# Fitting an antibody to a bacterial FMN-binding protein

How can an antibody grip a surface that is both charged and oily? This site on a bacterial FMN-binding protein mixes arginines and acidic residues with tryptophans and aliphatic side chains, so a binder must reconcile charge, shape and the cost of displacing water.

Target sequence: MPRSLLPLLTLLFLSWPTLLPAGGETVYQTPEAFLEQQFPDGVPEPDVVWLRGEVRETVKDILGHRYPSLRIRYWHKDGRSAWILDEIGKDLPITTGILVNAGRIEALRVLIFRESRGWEVRHEFFTDQFDQARLNEGHKLDRHIDNISGATLSVRAVTKLARLALYLDQWIRDDTQD

Starting antibody Fv: VH: QVQLVQSGAEVKKPGSSVKVSCKASGGTISKLVISWVRQAPGQGLEWMGWIALEAEETNYAQKFQGRVIITADESSNTAYMELNSLKSEDTAVYYCAKNTDSAELGDYIDGTLAFDIWGQGTMVTVSS VL: DIVLTQTPLSLPVSLGDQASISCRSSQSLLDKYGNTYLHWYLQKPGQSPKLLIYKVSNRFSGVPDRFSGSGSGTDFTLKISRVEAEDLGVYFCSQQDYFTPITFGAGTKLELK

The predicted pose of the binder on its target:
Amino acid sequence: MPRSLLPLLTLLFLSWPTLLPAGGETVYQTPEAFLEQQFPDGVPEPDVVWLRGEVRETVKDILGHRYPSLRIRYWHKDGRSAWILDEIGKDLPITTGILVNAGRIEALRVLIFRESRGWEVRHEFFTDQFDQARLNEGHKLDRHIDNISGATLSVRAVTKLARLALYLDQWIRDDTQD
Amino acid sequence: QVQLVQSGAEVKKPGSSVKVSCKASGGTISKLVISWVRQAPGQGLEWMGWIALEAEETNYAQKFQGRVIITADESSNTAYMELNSLKSEDTAVYYCAKNTDSAELGDYIDGTLAFDIWGQGTMVTVSS
Amino acid sequence: DIVLTQTPLSLPVSLGDQASISCRSSQSLLDKYGNTYLHWYLQKPGQSPKLLIYKVSNRFSGVPDRFSGSGSGTDFTLKISRVEAEDLGVYFCSQQDYFTPITFGAGTKLELK
């Protein structure tokens, strides 16, 4: 009996302790690994969106606050754009990777989570809701995103980042058309 | 590979103005964030302001508000700092400096505003 | 404005010594996104400042590993494990957040005994 309890306790600690310590962040996937997965033939050189005028105001409206930089970096190739973005859940940022193609989300992955609650947003049952999502005229998603009890702030954060990536993809595509 | 080359030393009288230039090479000035920092003889560093031409944003330190004008000209690839109503206390070396971004430092989230490239400095002497 | 207080203002050393320079901020530099934009610069005589350490502990490209930065909140330290002749000069800490005025410490002069 002691050996069966010890392996169970050891498995629980091996599953969690390296990823949950105080001040600790949990890295489900590095930004580098996400970009390599989305661009298997080579990650392109990054480009930037400078936050001015209409784009600054729209980004602020989507997030509910001013973005904490003058620009947002992205990677784009063959009509696809990738975004590595942060938004605070309850108290600390959630880092999310988002791939957009033709105005629709093809991948949304929670990459880094830094809080003790709300980590359920990393799971496929939640992130699959964003598959093929697009923006409507009001910069809202074209669908309802089901909440997760006990993770409401994390759900809001990831949903804001989905809207932001779709908007920025639309902005860069409209700019290149002109 | 960005380089910043500043205009030469100047001697000015109190009450006059000075305009220091900072020409970029190896990069386009409108895609940079350029700060101006000064250093009085034997003293420390003092930030004056920055310009981000593509972001259409200029920011000034409160001490210099109303006396400093920071501009950039894309056609000449040059940033400028103009300081008006000069006093003897304005005697200093004036530096332009480029803010780096996180891509140059290996980060994926932009937000690092360290000064990675500095001009050579321009001595401005204010004496009667 | 955020005030950065460096100690000591002058640090005489022999080559091969360990050196430690303190920077104390008038308020916490931890922002709501968990970042701390505290940087260290070296200015050698007659030269422009050069970046050494960014965001507390990250060495800038080409900076030797004998330089290390540490700290959090209001208290930060730059250490040099074994001082070399090219390390002599004035060290400045700086805080550089997008939303606050940029400020510098007064500097610490690292000089031979």
């Amino acid at each position: 009996m002691p050996r069966s309890l010890l392996p169970l306790l050891t498995l629980l600690f091996l599953s969690w302790p390296t990823l949950l310590p105080a001040g600790g962040e949990t890295v489900y996937q590095t930004p580098e690994a996400f970009l390599e997965q989305q661009f298997p033939d080579g990650v392109p050189e990054p480009d930037v969106v400078w936050l001015r005028g209409e784009v600054r105001e729209t980004v602020k409206d989507i997030l509910g606050h001013r973005y904490p930089s003058l620009r947002i970096r992205y990677w784009h190739k063959d009509g696809r754009s990738a975004w590595i973005l942060d938004e605070i859940g309850k108290d600390l940022p959630i880092t999310t990777g988002i791939l957009v193609n033709a105005g629709r989300i093809e991948a949304l992955r929670v990459l880094i989570f830094r809080e003790s609650r709300g980590w359920e947003v990393r799971h496929e049952f939640f992130t699959d809701q964003f598959d093929q999502a697009r923006l409507n005229e009001g910069h809202k998603l074209d669908r309802h995103i089901d909440n997760i009890s006990g993770a409401t702030l994390s759900v809001r954060a990831v949903t804001k980042l989905a809207r932001l990536a779709l908007y920025l993809d639309q902005w860069i595509r409209d700019d290149t058309q002109d | 590979q960005v380089q910043l080359v500043q205009s030469g030393a100047e001697v000015k009288k109190p009450g006059s103005s000075v305009k220091v230039s900072c020409k970029a090479s190896g990069g386009t000035i409108s895609k940079l964030v350029i700060s101006w920092v000064r250093q009085a003889p034997g003293q420390g560093l003092e930030w004056m302001g920055w310009i981000a031409l593509e972001a259409e944003e200029t920011n000034y330190a409160q001490k210099f508000q109303g006396r400093v004008i920071i501009t950039a000209d894309e056609s000449s690839n040059t940033a400028y700092m103009e300081l008006n109503s000069l006093k003897s206390e304005d005697t200093a070396v004036y530096y332009c400096a480029k803010n780096t971004d996180s891509a140059e430092l290996g980060d994926y989230i932009d937000g690092t505003l360290a000064f990675d490239i500095w001009g050579q400095g321009t001595m401005v002497t204010v004496s009667s | 404005d955020i005030v950065l207080t460096q100690t000591p203002l002058s640090l005489p050393v022999s080559l091969g010594d360990q050196a430690s320079i303190s920077c104390r901020s008038s308020q916490s530099l931890l922002d709501k996104y968990g970042n701390t934009y505290l940087h260290w610069y070296l200015q050698k005589p007659g030269q422009s400042p050069k970046l050494l350490i960014y965001k507390v502990s990250n060495r800038f490209s080409g900076v030797p590993d004998r330089f290390s930065g540490s700290g959090s909140g209001t208290d930060f330290t730059l250490k040099i494990s074994r001082v070399e002749a090219e390390d002599l000069g004035v060290y400045f800490c700086s805080q550089q957040d997008y939303f606050t005025p940029i400020t510098f410490g007064a500097g610490t002069k690292l000089e031979l005994k």

All structures here are computed models, and the outcomes are predictions drawn from them, not measurements. Antibody residues are labelled heavy or light and numbered sequentially along each chain. Each round edits the best design so far.

## Round 1

The edits are heavy E54→V + light F99→I. The glutamate forms a salt bridge with target R52 and rests on target W50, while the phenylalanine lies against target R66 and P68. Does this pair strengthen binding?

No, predicted binding gets weaker. Valine keeps the W50 contact and a backbone hydrogen bond to R52 but cannot form the bridge, and isoleucine finds no lasting partner. Losing the aromatic ring may matter, though the edits cannot be separated.

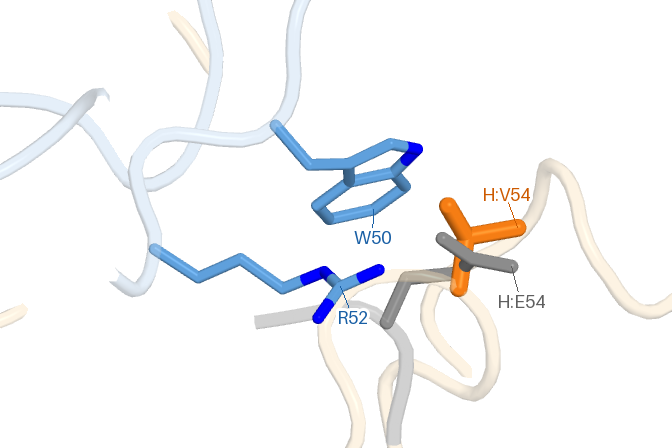
Heavy E54→V beside target W50 and R52, with the old side chain gray, the new one orange and target residues blue. Dashes in these pictures mark polar contacts in a single prediction; some don't hold up in repeat predictions, and the text doesn't count them.

## Round 2

In heavy E56→D + G111→I, the glutamate starts out paired with target R52, and the glycine grazes target S69. Is this positive, negative or null for affinity?

Null, most likely, by prediction. Aspartate preserves the salt bridge and isoleucine adds little contact, although heavy E54 loses its own bridge to R52. Either acid seems workable at heavy 56.

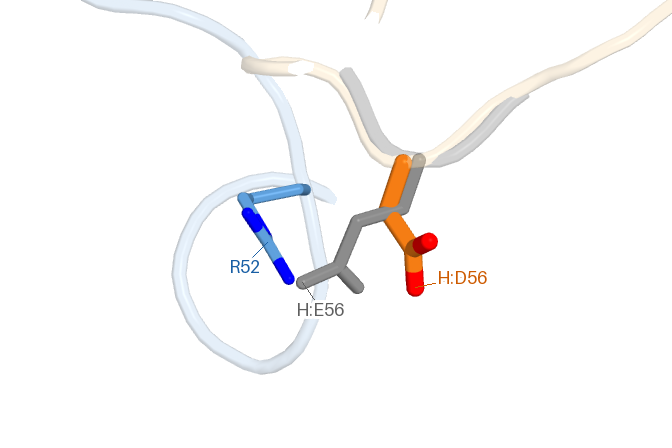
Heavy E56→D next to target R52.

## Round 3

Heavy D101 lies against target R71 and bridges to target R73, which heavy A103 also touches. Would the antibody bind better or worse after heavy D101→N + A103→G?

Worse, the model suggests. Asparagine only brushes R71, and glycine trades packing for a backbone hydrogen bond to R73. Removing a negative charge beside two arginines is a plausible cause, as is a looser loop.

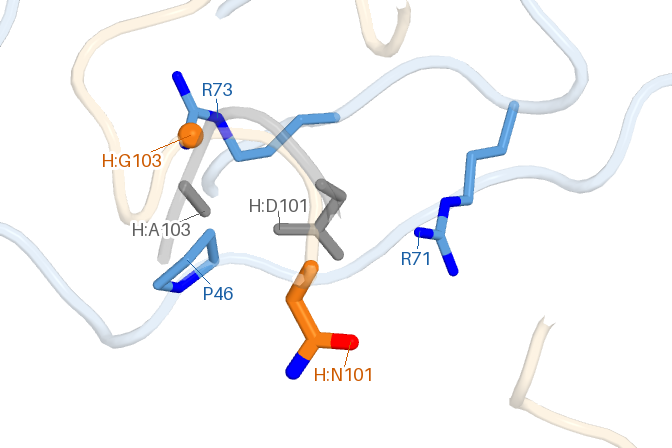
Heavy D101→N + A103→G near target P46, R71 and R73.

## Round 4

Next come heavy A52→D + D110→S and light Y33→F. The alanine skims target W50 and L70, and the aspartate bonds to target S69 and R71. The tyrosine hydrogen-bonds to target H65 and rests on target P68 and I88. Gain or loss?

Seemingly a large loss in predicted binding. The variant cannot be placed reliably, so its contacts are unknown. It removes a salt-bridging acid and a hydroxyl while putting charge near oily residues, and any of these could hurt.

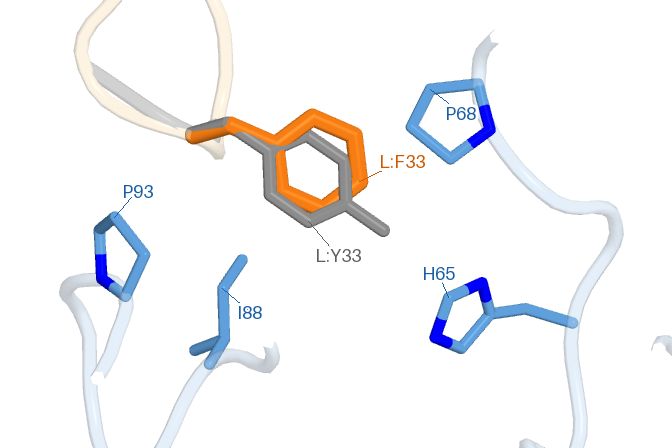
Light Y33→F, laid onto the earlier design's pose, with target H65, P68, I88 and P93.

## Round 5

Heavy V33 touches target W50 and L70, and heavy Y108 nestles among target P31, E32, L35, W75 and I84. Does heavy V33→R + Y108→F reduce the antibody's hold?

No, the modelled hold is about the same. Arginine still touches L70. Phenylalanine keeps the tyrosine's neighbours except I84 and gains a backbone hydrogen bond to target R73, so the ring appears to supply most of the packing.

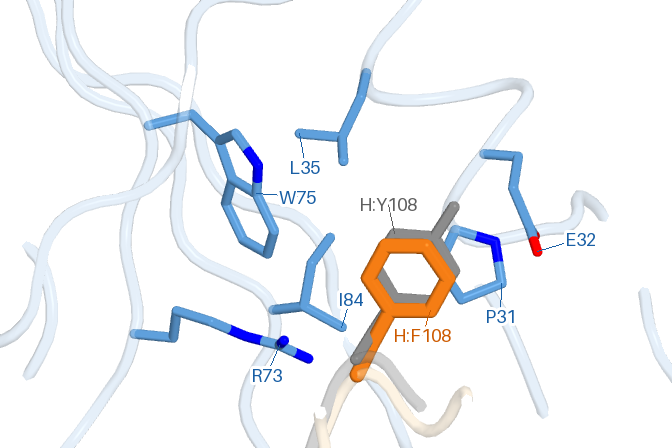
Heavy Y108→F among target P31, E32, L35, R73, W75 and I84.

## Round 6

Heavy I109 lies along target I84, L85 and D86, while light Y33 meets target H65, P68 and I88. Is binding impaired by heavy I109→T + light Y33→R?

No, it is predicted to be preserved. Threonine gives up most of that packing, but arginine forms a salt bridge with D86, touches target P93 and makes a backbone hydrogen bond to target R114. Loss and gain may cancel.

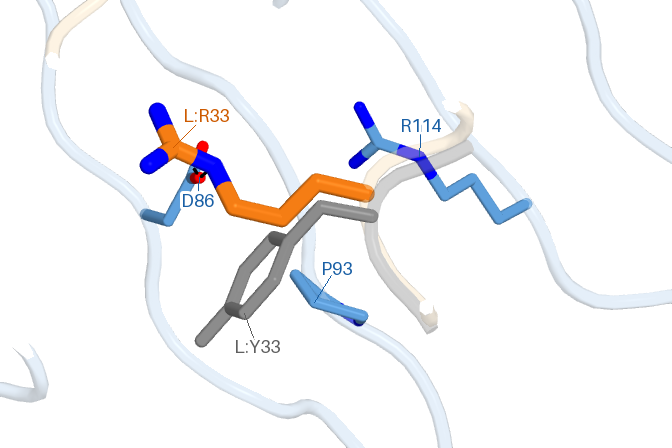
Light Y33→R with target D86, P93 and R114, the old binder laid onto the new pose.

## Round 7

The edits are heavy L53→Q + E56→D and light K32→G. The leucine has no consistent partner, the glutamate pairs with target R52, and the lysine skims target I88 and D91. Do they strengthen binding?

Yes, predicted binding strengthens, and all three are carried forward. Glutamine grazes R52, aspartate rests on it without a bridge in this model, and glycine stays peripheral. Light Y33 gains a hydrogen bond to target E87, while heavy V33 leaves target L70. These small shifts do not clearly explain the gain.

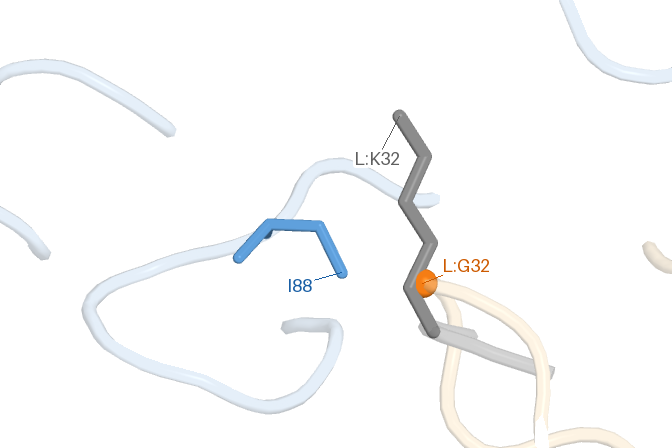
Light K32→G near target I88.

## Round 8

Heavy K31 only brushes target W50 and R71, heavy G111 grazes target S69, and heavy T112 has no stable contact. How does heavy K31→D + G111→I + T112→L rate for affinity?

The prediction is most likely null. Leucine reaches target L70, while the other two stay marginal. An added hydrophobic contact is apparently not enough in this combination.

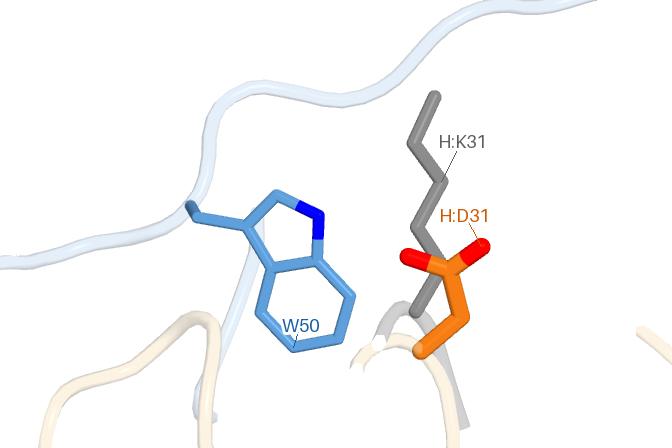
Heavy K31→D near target W50.

## Round 9

Neither residue replaced in heavy N99→F + T112→L touches the target consistently. Would the antibody bind better or worse afterward?

Better, according to the model, and both edits stay. Phenylalanine makes no lasting target contact and leucine just reaches target L70, but heavy D110 gains packing and a salt bridge with target R73. The larger side chains may brace the CDR-H3 loop, improving its fit indirectly.

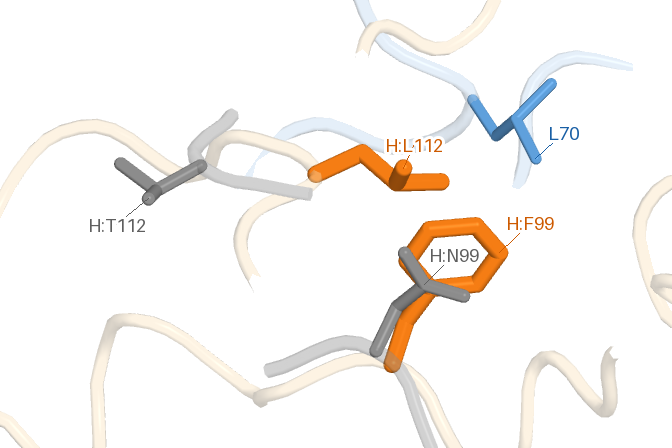
Heavy N99→F + T112→L with target L70.

## Round 10

Heavy A55 rests on target W50 and makes a backbone hydrogen bond to target R56. Heavy Y108 occupies its patch around target W75. Is heavy A55→L + Y108→F a gain or a loss?

Seemingly a loss in computed binding. Phenylalanine retains its neighbours, and leucine touches target W50, R52 and L70. However, the backbone bond disappears, heavy D56 leaves R52 and heavy E57 loses its bridge to target R66. Since Y108→F was tolerated in round 5, crowding by leucine is the likelier cause.

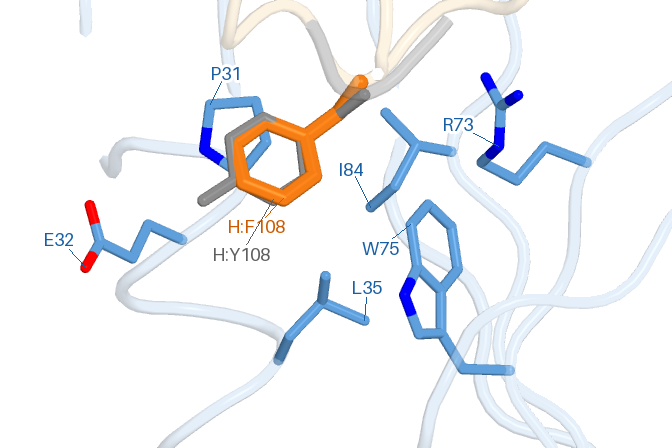
Heavy Y108→F surrounded by target P31, E32, L35, R73, W75 and I84.

## Round 11

Heavy E54 now touches target W50 and has a backbone hydrogen bond to target R52, while heavy D107 has one to target R73. Does heavy E54→D + D107→W reduce the hold?

Yes, the predicted hold is greatly reduced. Aspartate keeps both contacts, but tryptophan finds no partner. Nearby, heavy Y108 slips off target L35 and heavy I109 off target I84, suggesting that the bulky ring disturbs the loop. Heavy A55 also loses its bond to target R56.

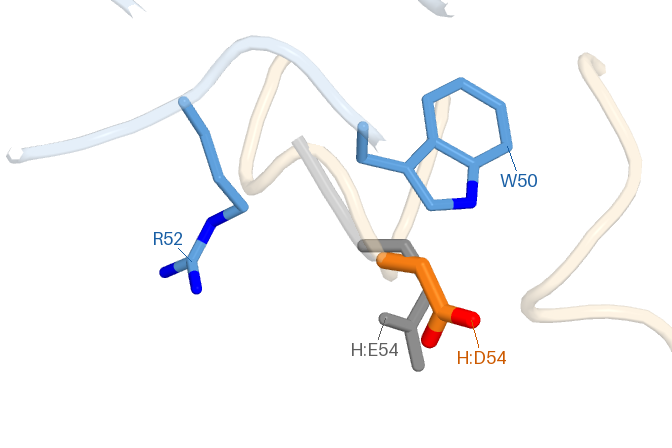
Heavy E54→D beside target W50 and R52.

## Round 12

Heavy A55 contacts target W50 and R56, heavy S102 hydrogen-bonds to target R73, and light Y98 covers target S69 and L70. Is binding impaired by heavy A55→K + S102→R and light Y98→S?

Yes, severely so in the model. Lysine touches W50 and L70 but brings positive charge close to R56. The new arginine makes no lasting contact, and serine merely grazes target P68. Repulsion and lost aromatic packing probably both contribute.

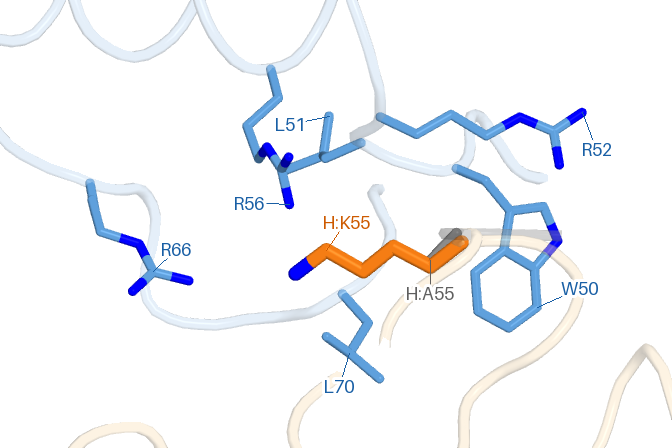
Heavy A55→K amid target W50, L51, R52, R56, R66 and L70.

## Round 13

Heavy S102 bonds to target R73, heavy Y108 fills the patch around target W75, and light Y98 lies on target S69 and L70. Does heavy S102→Y + Y108→D with light Y98→W strengthen binding?

No, predicted binding weakens, and the pose shifts. The new tyrosine spreads over target P46, D47, V48, R71 and R73, and tryptophan adds target W50 and R71. Aspartate, however, abandons the patch, and heavy E57 loses its bridge to target R66. The new contacts apparently cannot make up for these losses.

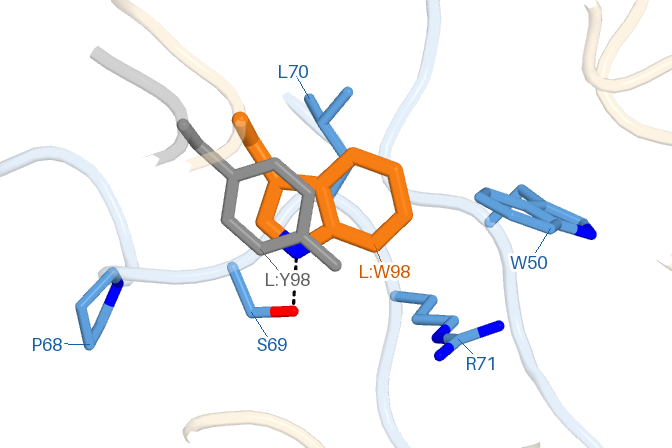
Light Y98→W with target W50, P68, S69, L70 and R71.

## Round 14

Heavy D56 bridges to target R52 in the current model, heavy Y108 sits by target W75 and I84, and light G32 skims target I88 and D91. How does heavy D56→N + Y108→F with light G32→L rate?

Most likely negative for predicted affinity. Asparagine scarcely reaches R52, phenylalanine loses I84, and leucine adds no real packing. The missing salt bridge is a reasonable suspect, though no edit is isolated.

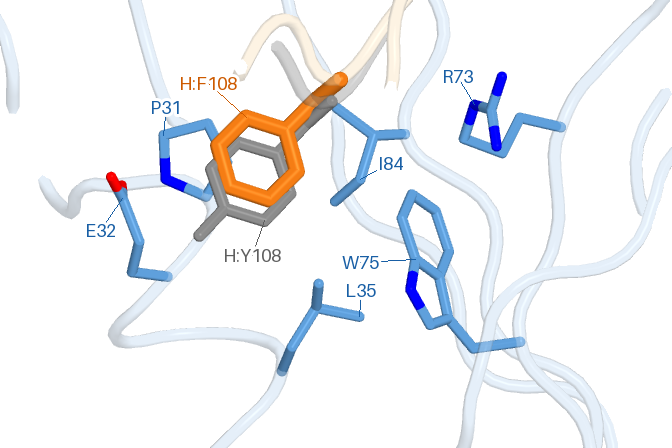
Heavy Y108→F against target P31, E32, L35, R73, W75 and I84.

## Round 15

Heavy K31 brushes target W50 and R71, while heavy E54 rests on W50 with a backbone hydrogen bond to target R52. Would binding be better or worse after heavy K31→D + E54→K?

Better, by prediction, and both edits are kept. Aspartate gains a backbone hydrogen bond to R71. Lysine loses the R52 bond but still lies on W50, where its long chain may suit the ring. K31→D was part of a neutral set in round 8, so the benefit may depend on its partner or the background.

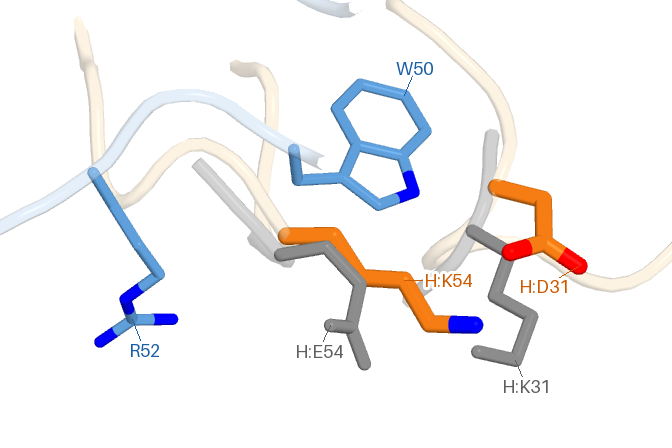
Heavy K31→D + E54→K with target W50 and R52.

## Round 16

Heavy D56 pairs with target R52, heavy D110 bridges both target R71 and R73, and heavy G111 grazes target S69. Is heavy D56→E + D110→T + G111→A a gain or a loss?

Seemingly a loss in modelled binding. Glutamate keeps its bridge, and alanine remains marginal. Threonine hydrogen-bonds to S69 and the R71 backbone but forms neither salt bridge, which probably accounts for the decline.

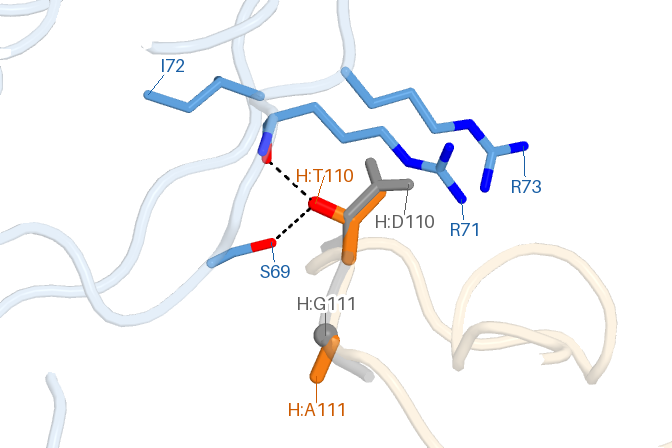
Heavy D110→T + G111→A beside target S69, R71, I72 and R73.

## What this target wants

The best design overall comes from round 15. It carries heavy K31→D + L53→Q + E54→K + E56→D + N99→F + T112→L and light K32→G. Its interface is modelled with confidence, and it is predicted to bind far better than the start.

Final sequence: VH: QVQLVQSGAEVKKPGSSVKVSCKASGGTISDLVISWVRQAPGQGLEWMGWIAQKADETNYAQKFQGRVIITADESSNTAYMELNSLKSEDTAVYYCAKFTDSAELGDYIDGLLAFDIWGQGTMVTVSS VL: DIVLTQTPLSLPVSLGDQASISCRSSQSLLDGYGNTYLHWYLQKPGQSPKLLIYKVSNRFSGVPDRFSGSGSGTDFTLKISRVEAEDLGVYFCSQQDYFTPITFGAGTKLELK

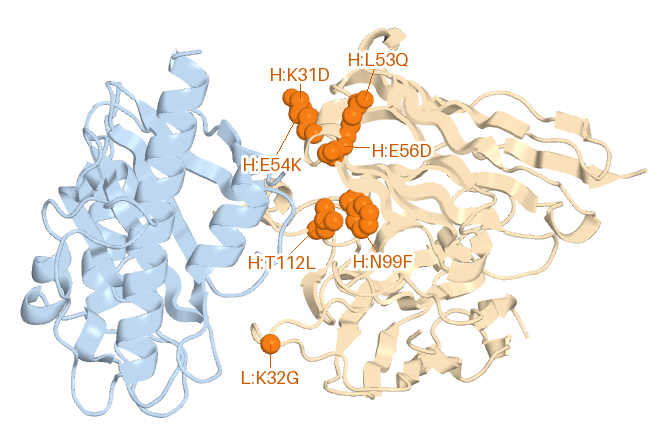
The whole final complex, with the target pale blue, the binder pale orange and side chains that differ from the start as orange spheres.

The predictions favor acids facing the target's arginines: heavy D101 and D110 at R71 and R73, heavy D56 at R52, and heavy E57 at R56 and R66. Heavy 54, which lies on target W50, need not be acidic.

They also favor an aromatic ring at heavy 108 for the patch around target W75, and aromatics at light 98 and 99 over target R66, P68 and L70. Heavy V33, W50 and L112 give L70 further hydrophobic cover, and heavy F99 may support the loop from behind.

Since every round combines edits, the cautions are inferences. The models argue for keeping heavy 55 small and uncharged, and against neutralizing the bridging acids, stripping away those rings, or placing arginine at heavy 102 or tryptophan at heavy 107.